Antibody edits against the MPN domain of Rcas_0037

The target is the MPN domain of UPF0758 protein Rcas_0037 from Roseiflexus castenholzii: QIRSPTDAAQLMQIEMSHLDQEQLRAICLDTKNRVQKIQTVYVGSLNASMVRIGEVFKEAIRLNSASIIVVHNHPSGDPTPSPEDIVVTRQMIEAGRLLDIDVLDHLVIGNGRFVSMRERGLA

The starting antibody Fv, numbered sequentially along each chain (H: heavy, L: light, target residues unprefixed): VH: EVQLVESGGGLVQPGGSLRLSCAASGFTFSIYRMNWVRQAPGKGLEWVGQIRNKFKGGTTHYAESVKGRFTISRDDSKNSLYLQMNSLKTEDTAVYYCARELTSFGGLDYWGQGTTVTVSS VL: DIVMTQTPLSLSVTPGQPASISCKSSQSLLDYYEGGRVNWVLQKPGQSPQRLIYEISKRSSGVPDRFSGSGSGTDFTLKISRVEAEDVGVYYCMQSGNGITFGQGTKLEIK

Modelled complex:
Amino acid sequence: QIRSPTDAAQLMQIEMSHLDQEQLRAICLDTKNRVQKIQTVYVGSLNASMVRIGEVFKEAIRLNSASIIVVHNHPSGDPTPSPEDIVVTRQMIEAGRLLDIDVLDHLVIGNGRFVSMRERGLA
Amino acid sequence: EVQLVESGGGLVQPGGSLRLSCAASGFTFSIYRMNWVRQAPGKGLEWVGQIRNKFKGGTTHYAESVKGRFTISRDDSKNSLYLQMNSLKTEDTAVYYCARELTSFGGLDYWGQGTTVTVSS
Amino acid sequence: DIVMTQTPLSLSVTPGQPASISCKSSQSLLDYYEGGRVNWVLQKPGQSPQRLIYEISKRSSGVPDRFSGSGSGTDFTLKISRVEAEDVGVYYCMQSGNGITFGQGTKLEIK
């Protein structure tokens, strides 16, 4: 059960902090914030023009998820959000609004550290 | 400007039926979850039910106290929310508000003025 | 079902003095955002309800900064640092994470 940004980051940190490419993953959650699936959505540099928003939500729609948490890593180890991360986050939130699936947060995973876009007021 | 205007309230006998409407304007109605909340005279707020948007199939959820008697529907082409109330009881007497819901963590961000339903012999 | 319990149910305050309203949930509302689906609603006399605080601590547009919300888990608090005459009304806490349930309401009056 995911109850905080720290819970989500701990779930993802071991696997994602060592990746040599950016990956964007979606954590699909039920109404009690239990993980239904963790889906790798995109591999490669996060770019607003390249991220297919529909793919972010594909499994959430199939599973009838109540919400998702989006997570991606920075191979540099620095979890500071880029301008593109902010743009993609806003697009995903708008799509979630349309699909009636809450986007709870977007996490950026670095080496031993993470940033929550929601905690930073960026989402 | 966001507006929600309820109508259709009135006096009805126990066992009767009544249909409430909520006219929405000033926002993109079709993407919002919509809720009905009621308030009995001198009492607190009580959630009645919710309807999701069309991409979630217009799925509805109800408080136990009204389940099986009340039906929420929406017509996105008319920017309208409805509450069909059947088998009315005196305890259903209340002011009924419609309220919109952007996301579940933002709560009910706009409320209408309410319409009064009185169930009495 | 999640029960939201407010204390006190009635509060009489001298203008300029602080006020505090407690809301406790019957289950942990630990959500992703520290129970972030907890909101406060104000119903002024003769008016419909209006959202005051959302996501525990965020003020709705137009809400003065003398209002603040805090809490986590099962315990949530609304504070008014200096009560003014326009603050009279009934304050409801509510949760929106698992269905919607309201507290009983706290009536704020001016002494």
């Amino acid at each position: 059960q995911i109850r905080s940004p720290t819970d989500a980051a701990q779930l993802m940190q071991i696997e994602m902090s060592h990746l040599d490419q950016e990956q964007l993953r979606a954590i699909c959650l039920d109404t009690k914030n239990r993980v239904q699936k963790i889906q790798t959505v995109y591999v490669g540099s996060l770019n607003a023009s390249m991220v297919r928003i529909g793919e972010v939500f594909k499994e959430a729609i199939r599973l009838n998820s109540a919400s998702i948490i989006v997570v991606h890593n920075h191979p540099s180890g620095d979890p500071t959000p880029s301008p593109e991360d902010i743009v993609v986050t806003r697009q995903m939130i708008e799509a979630g609004r349309l699909l009636d699936i809450d986007v709870l947060d977007h996490l950026v995973i670095g080496n031993g550290r993470f940033v929550s876009m929601r905690e930073r007021g960026l989402a | 400007e966001v507006q929600l205007v309820e109508s259709g309230g009135g006096l009805v006998q126990p066992g009767g039926s009544l249909r409430l409407s909520c006219a929405a304007s000033g926002f993109t109605f079709s993407i919002y979850r919509m809720n009905w909340v009621r308030q009995a005279p001198g009492k607190g707020l009580e959630w009645v039910g919710q309807i999701r948007n069309k991409f979630k199939g217009g799925t509805t959820h109800y408080a136990e106290s009204v389940k099986g008697r009340f039906t929420i529907s929406r017509d996105d082409s008319k920017n309208s929310l409805y509450l069909q109330m059947n088998s009315l009881k005196t305890e259903d007497t209340a002011v009924y508000y419609c309220a919109r819901e952007l996301t579940s963590f933002g709560g009910l961000d706009y409320w209408g003025q309410g319409t009064t339903v009185t169930v009495s012999s | 079902d999640i029960v939201m319990t407010q204390t006190p149910l009635s509060l009489s305050v001298t203008p300029g003095q602080p006020a505090s309203i407690s809301c406790k949930s019957s289950q942990s509302l630990l959500d992703y955002y520290e129970g972030g689906r907890v909101n406060w609603v104000l119903q002024k006399p003769g008016q419909s309800p209006q959202r005051l605080i959302y996501e525990i601590s965020k003020r709705s547009s137009g809400v003065p900064d003398r209002f603040s919300g805090s809490g986590s888990g099962t315990d949530f608090t609304l504070k008014i640092s200096r009560v003014e005459a326009e603050d009279v009304g009934v304050y409801y806490c509510m949760q929106s994470g698992n269905g919607i349930t309201f507290g009983q309401g706290t009536k704020l009056e001016i002494k």

All structures and outcomes here are computed predictions, and no binding has been measured.

Q: What does H:R33Y/L:D31F/L:Y32H, in CDR-H1 and CDR-L1, do to the starting design?

A: It is expected to hurt, so the start remains the reference, the best design so far. There, H:R33 forms salt bridges with D100 and D102, L:D31 hydrogen-bonds to N33, and L:Y32 covers a patch including I2, P5, I69 and L104 while bonding to D105. The variant cannot be placed reliably, so loss of these interactions is only a plausible cause.

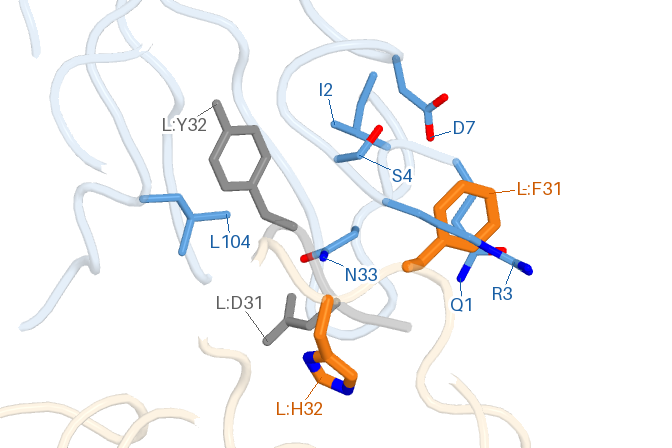
L:Y32H and L:D31F overlaid on the earlier pose near I2, N33 and L104, with old side chains gray, new ones orange and target residues blue. Throughout, dashed lines are the polar contacts of just the one model drawn; the discussion ignores those that don't recur across predictions.

Q: How does H:L102E/L:L30D/L:Y33R, in CDR-H3 and CDR-L1, fare?

A: Predicted affinity increases, and this variant becomes the reference. H:L102 simply rests against R97, whereas glutamate keeps that packing and adds a salt bridge. L:D30 loosens the contact with R3, and L:R33 leaves R118 and E119 to graze T31 and N33, while L:Y32 gains a backbone hydrogen bond with R3. The new charge pair may outweigh the lost packing, but no edit is isolated.

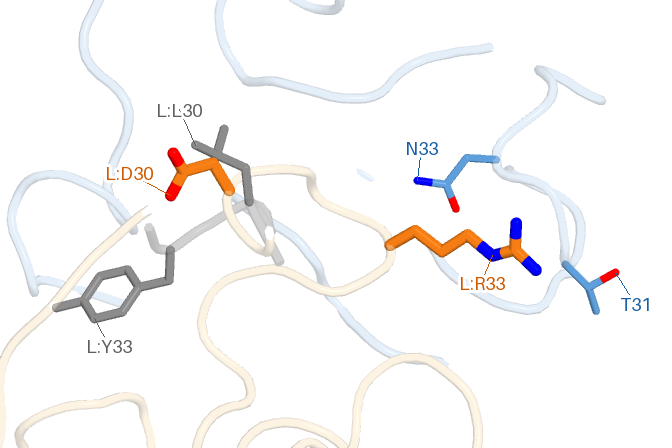
L:Y33R and L:L30D, with T31 and N33 drawn and the old binder overlaid on the new pose.

Q: What follows from H:F55A/H:T103Q/L:R33Y, in CDR-H2, CDR-H3 and CDR-L1?

A: Predicted affinity increases greatly, and all three edits carry forward. The restored L:Y33 lies against P5, R118 and E119 and bonds to the backbones of R3 and E119. H:Q103, longer than the loosely engaged threonine, hydrogen-bonds to the backbones of I93 and V103. H:A55 gives up L98 but keeps L99. Better reach at the first two sites probably contributes, though the credit cannot be divided.

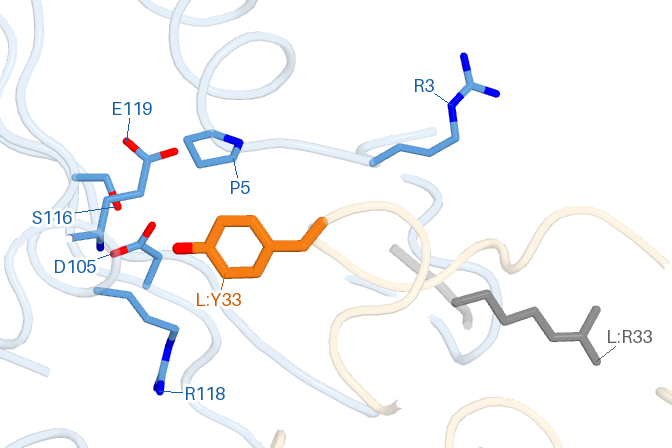
L:R33Y near R3, P5, R118 and E119, with the old binder overlaid on the new pose.

Q: What is the effect of H:S104I/L:V38L/L:I100F, in CDR-H3, CDR-L1 and CDR-L3?

A: The variant is predicted to be very harmful and is dropped. H:S104 hydrogen-bonds to D102 and the V103 backbone; isoleucine, bulkier and lacking a hydroxyl, only leans on D102. Neighbouring H:Q103 also loses its bond to I93. Neither light-chain position steadily touches the target before or after, so contacts cannot explain their part.

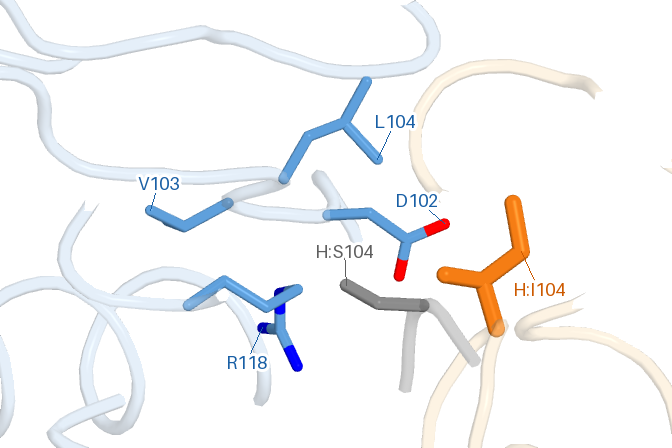
H:S104I beside D102, V103, L104 and R118.

Q: What does L:D31G, in CDR-L1, do alone?

A: It is expected to help, giving a new reference. Both aspartate and glycine only brush the target here, but their neighbours shift. L:D30 gains a salt bridge with R3, and L:Y32 trades I2 and S4 for R118 and a backbone bond with R3. L:Y33 now occupies the patch around I69 and L104, while H:Q103 is only loosely engaged. Glycine's flexibility probably lets the light-chain loop settle better.

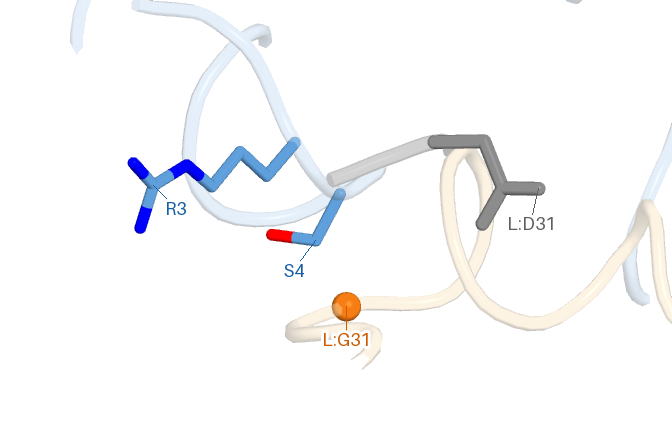
L:D31G near R3 and S4, with the old binder overlaid on the new pose.

Q: How does H:S104G/H:F105P/L:Y32F compare with this reference?

A: Predicted affinity decreases sharply, and the reference stays. H:G104 loses serine's packing on D102 and its bond to V103. H:P105 keeps R118 but misses L104, which phenylalanine reaches. L:F32 retains the tyrosine's contacts and adds S4 and P5, so the heavy-chain edits are the likelier cause.

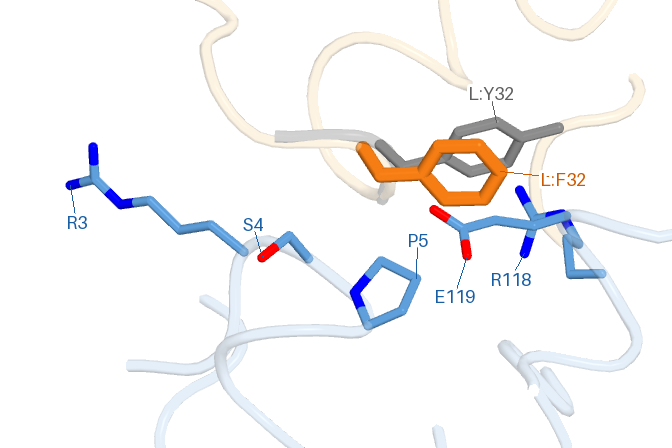
L:Y32F among R3, S4, P5, R118 and E119.

Q: What about H:N53Y/H:Q103H/L:D30R?

A: This combination is expected to hurt and is not kept. L:R30 replaces the salt bridge to R3 with a close approach of positive charges, which presumably repel. In CDR-H2, H:Y53 loses asparagine's bond to the L98 backbone. H:H103 gains a hydrogen bond and packing with R97, apparently too little to compensate.

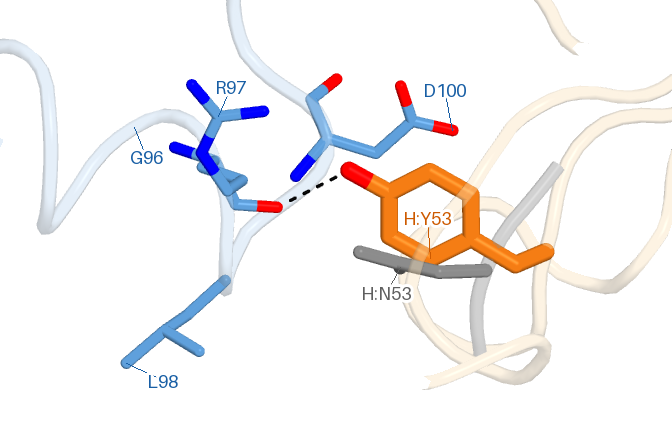
H:N53Y beside G96, R97, L98 and D100.

Q: What happens with H:Y32Q/H:A55S/L:G31E?

A: A large decrease in predicted affinity rules it out. In CDR-H1, H:Y32 lies against R97, but glutamine hardly reaches it, and the H:E102 salt bridge to R97 disappears too. L:E31 only skims T6 and may restrict the loop, as L:Y32 loses R118. H:S55 does add a bond to the L98 backbone, showing that a new hydrogen bond need not mean a better variant.

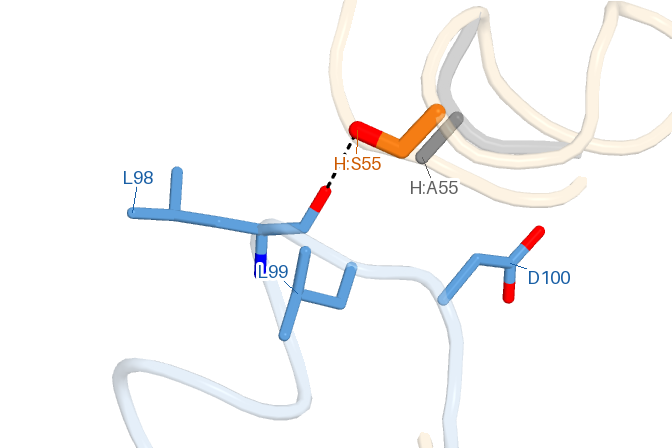
H:A55S next to L98, L99 and D100.

Q: Where does H:I31T/H:N53G/L:Y32G lead?

A: It is predicted to be strongly harmful, leaving the reference unchanged. Without a side chain, H:G53 cannot bond to the R97 and L98 backbones. L:G32 surrenders packing against R118 and E119, along with the backbone bond to R3. H:T31 swaps packing on R97 for a hydrogen bond, while H:E102 loses its salt bridge. Unlike L:D31G, these glycines remove well-engaged side chains, which may explain the contrast.

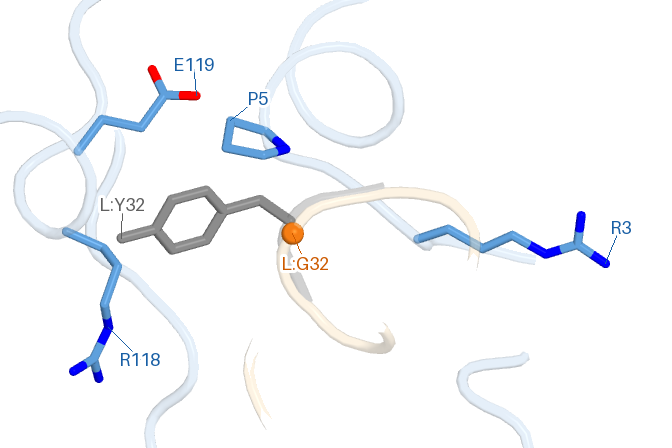
L:Y32G near R3, P5, R118 and E119.

Q: How does H:A55M/H:F105W/L:G31Q perform?

A: Predicted affinity decreases greatly, so the edits are discarded. Their own contacts explain little: H:M55 still meets L99, H:W105 keeps L104 and R118 and adds D102, and L:Q31 remains peripheral. However, H:S104 loses its hold on D102. The larger ring may crowd it, or replacing glycine may strain CDR-L1.

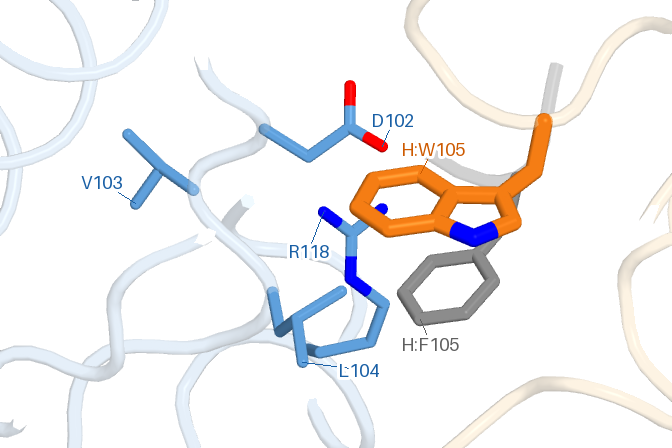
H:F105W beside D102, V103, L104 and R118.

Q: What comes of H:E102D/L:Y32H/L:Y33M?

A: The variant is expected to hurt badly and is set aside. H:D102 keeps the charge but loses the R97 salt bridge, perhaps because aspartate is shorter. L:H32 holds no lasting contact. L:M33 still covers much of the hydrophobic patch but lacks the hydrogen bonds to D105 and R3. Elsewhere, H:S104 leaves D102 and V103, and L:R37 approaches the like-charged R118.

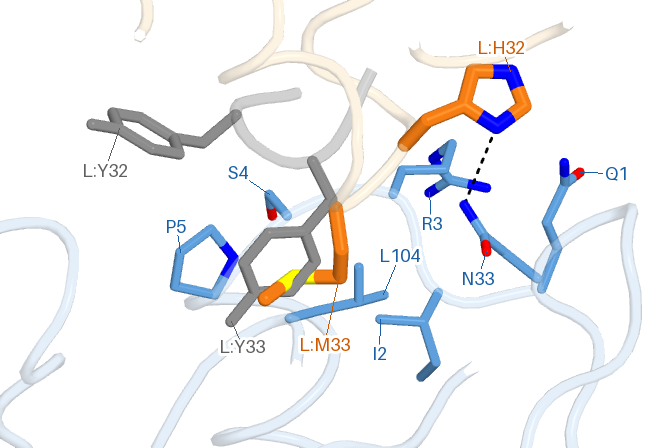
L:Y33M and L:Y32H near I2, R3, P5 and L104.

Q: What is the result of H:K56G/H:Q103V/H:F105I, in CDR-H2 and CDR-H3?

A: Predicted affinity decreases steeply, and the reference holds. There, H:K56 bonds to the S65 and D100 backbones, H:F105 rests on L104 and R118, and H:Q103 makes only glancing contact. Losing lysine's reach and the aromatic ring could matter, but the variant's placement is too uncertain to tell.

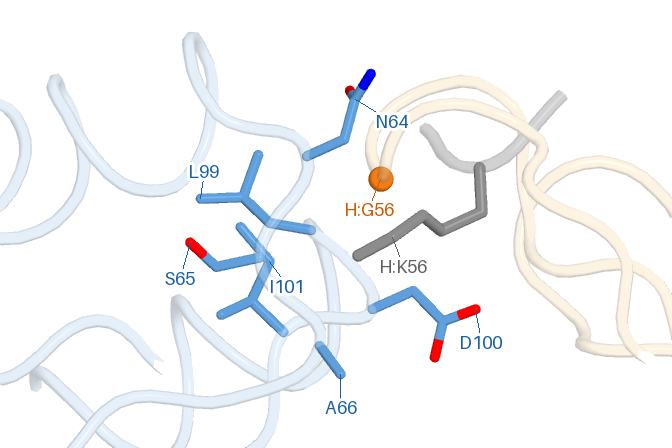
H:K56G with N64, S65, D100 and I101.

Q: And H:Y32K/H:F105Y/L:R37F?

A: These edits are predicted to be very harmful and are left behind. H:K32 loses the tyrosine's contact with R97, plausibly through charge repulsion. In CDR-L1, L:F37 cannot replace arginine's salt bridge with D102 and scarcely reaches L104. H:Y105 keeps R118 but slips off L104. Any of these losses could contribute.

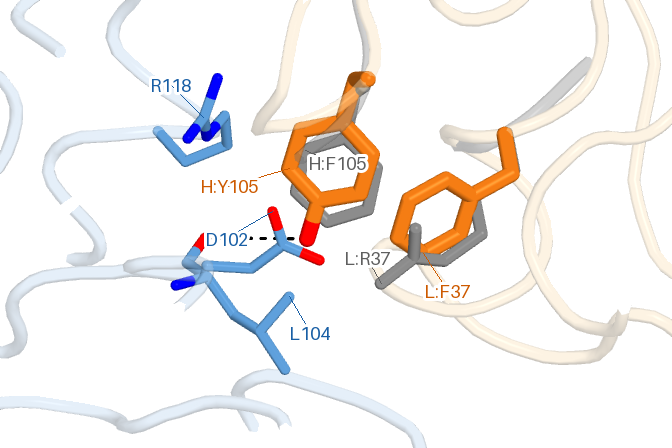
H:F105Y and L:R37F around D102, L104 and R118.

Q: What does H:R33N/H:K56H/L:D30W do?

A: It is expected to hurt greatly and is not adopted. Neutral H:N33 forfeits the salt bridges with D100 and D102, and H:R52 also loosens on D100. L:W30 lies against R3 without pairing with its charge. H:H56 preserves lysine's contacts and adds a bond to N64, which suggests that the lost charge pairs matter more.

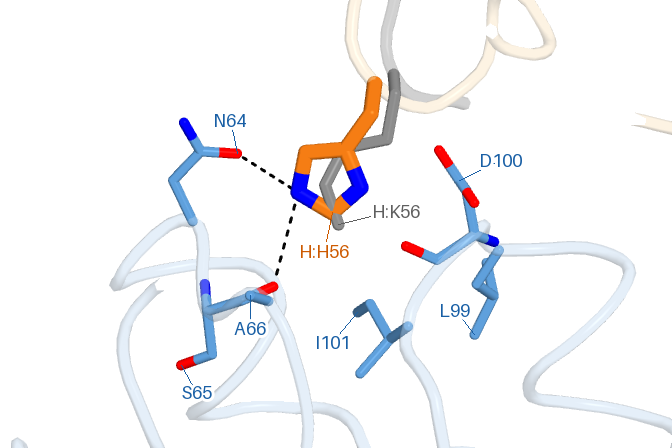
H:K56H beside N64, S65 and D100.

The best design overall is the reference reached with L:D31G. It carries H:F55A/H:L102E/H:T103Q/L:L30D/L:D31G, and its predicted affinity is far above that of the start.

Its sequence: VH: EVQLVESGGGLVQPGGSLRLSCAASGFTFSIYRMNWVRQAPGKGLEWVGQIRNKAKGGTTHYAESVKGRFTISRDDSKNSLYLQMNSLKTEDTAVYYCAREEQSFGGLDYWGQGTTVTVSS VL: DIVMTQTPLSLSVTPGQPASISCKSSQSLDGYYEGGRVNWVLQKPGQSPQRLIYEISKRSSGVPDRFSGSGSGTDFTLKISRVEAEDVGVYYCMQSGNGITFGQGTKLEIK

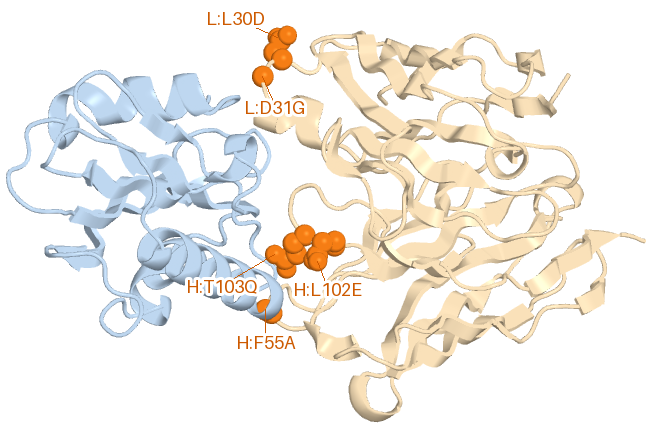
The whole final complex, with the target pale blue, the binder pale orange and side chains that differ from the start as orange spheres.

Against this target, the predictions favor matched charges. Arginines at H:33, H:52 and L:37 meet the acidic site formed by D100 and D102. Acidic side chains answer the target's arginines: H:E102 with R97, L:D30 with R3 and L:E55 with R118.

They also favor aromatic packing, with L:Y33 on the I2, P5, I69 and L104 patch and bonded to D105, L:Y32 on R118 and E119, H:F105 on L104 and R118, and H:Y32 on R97. Polar side chains at H:53, H:56 and H:104 bond to exposed target backbone, alanine suffices at H:55, and glycine at L:31 is the only edit predicted to help in isolation.

The changes to avoid, inferred from combined edits, are removing or shortening the charged partners, putting positive charge beside R3 or R97, enlarging H:S104 into a hydrophobic residue, and stripping away these aromatic rings.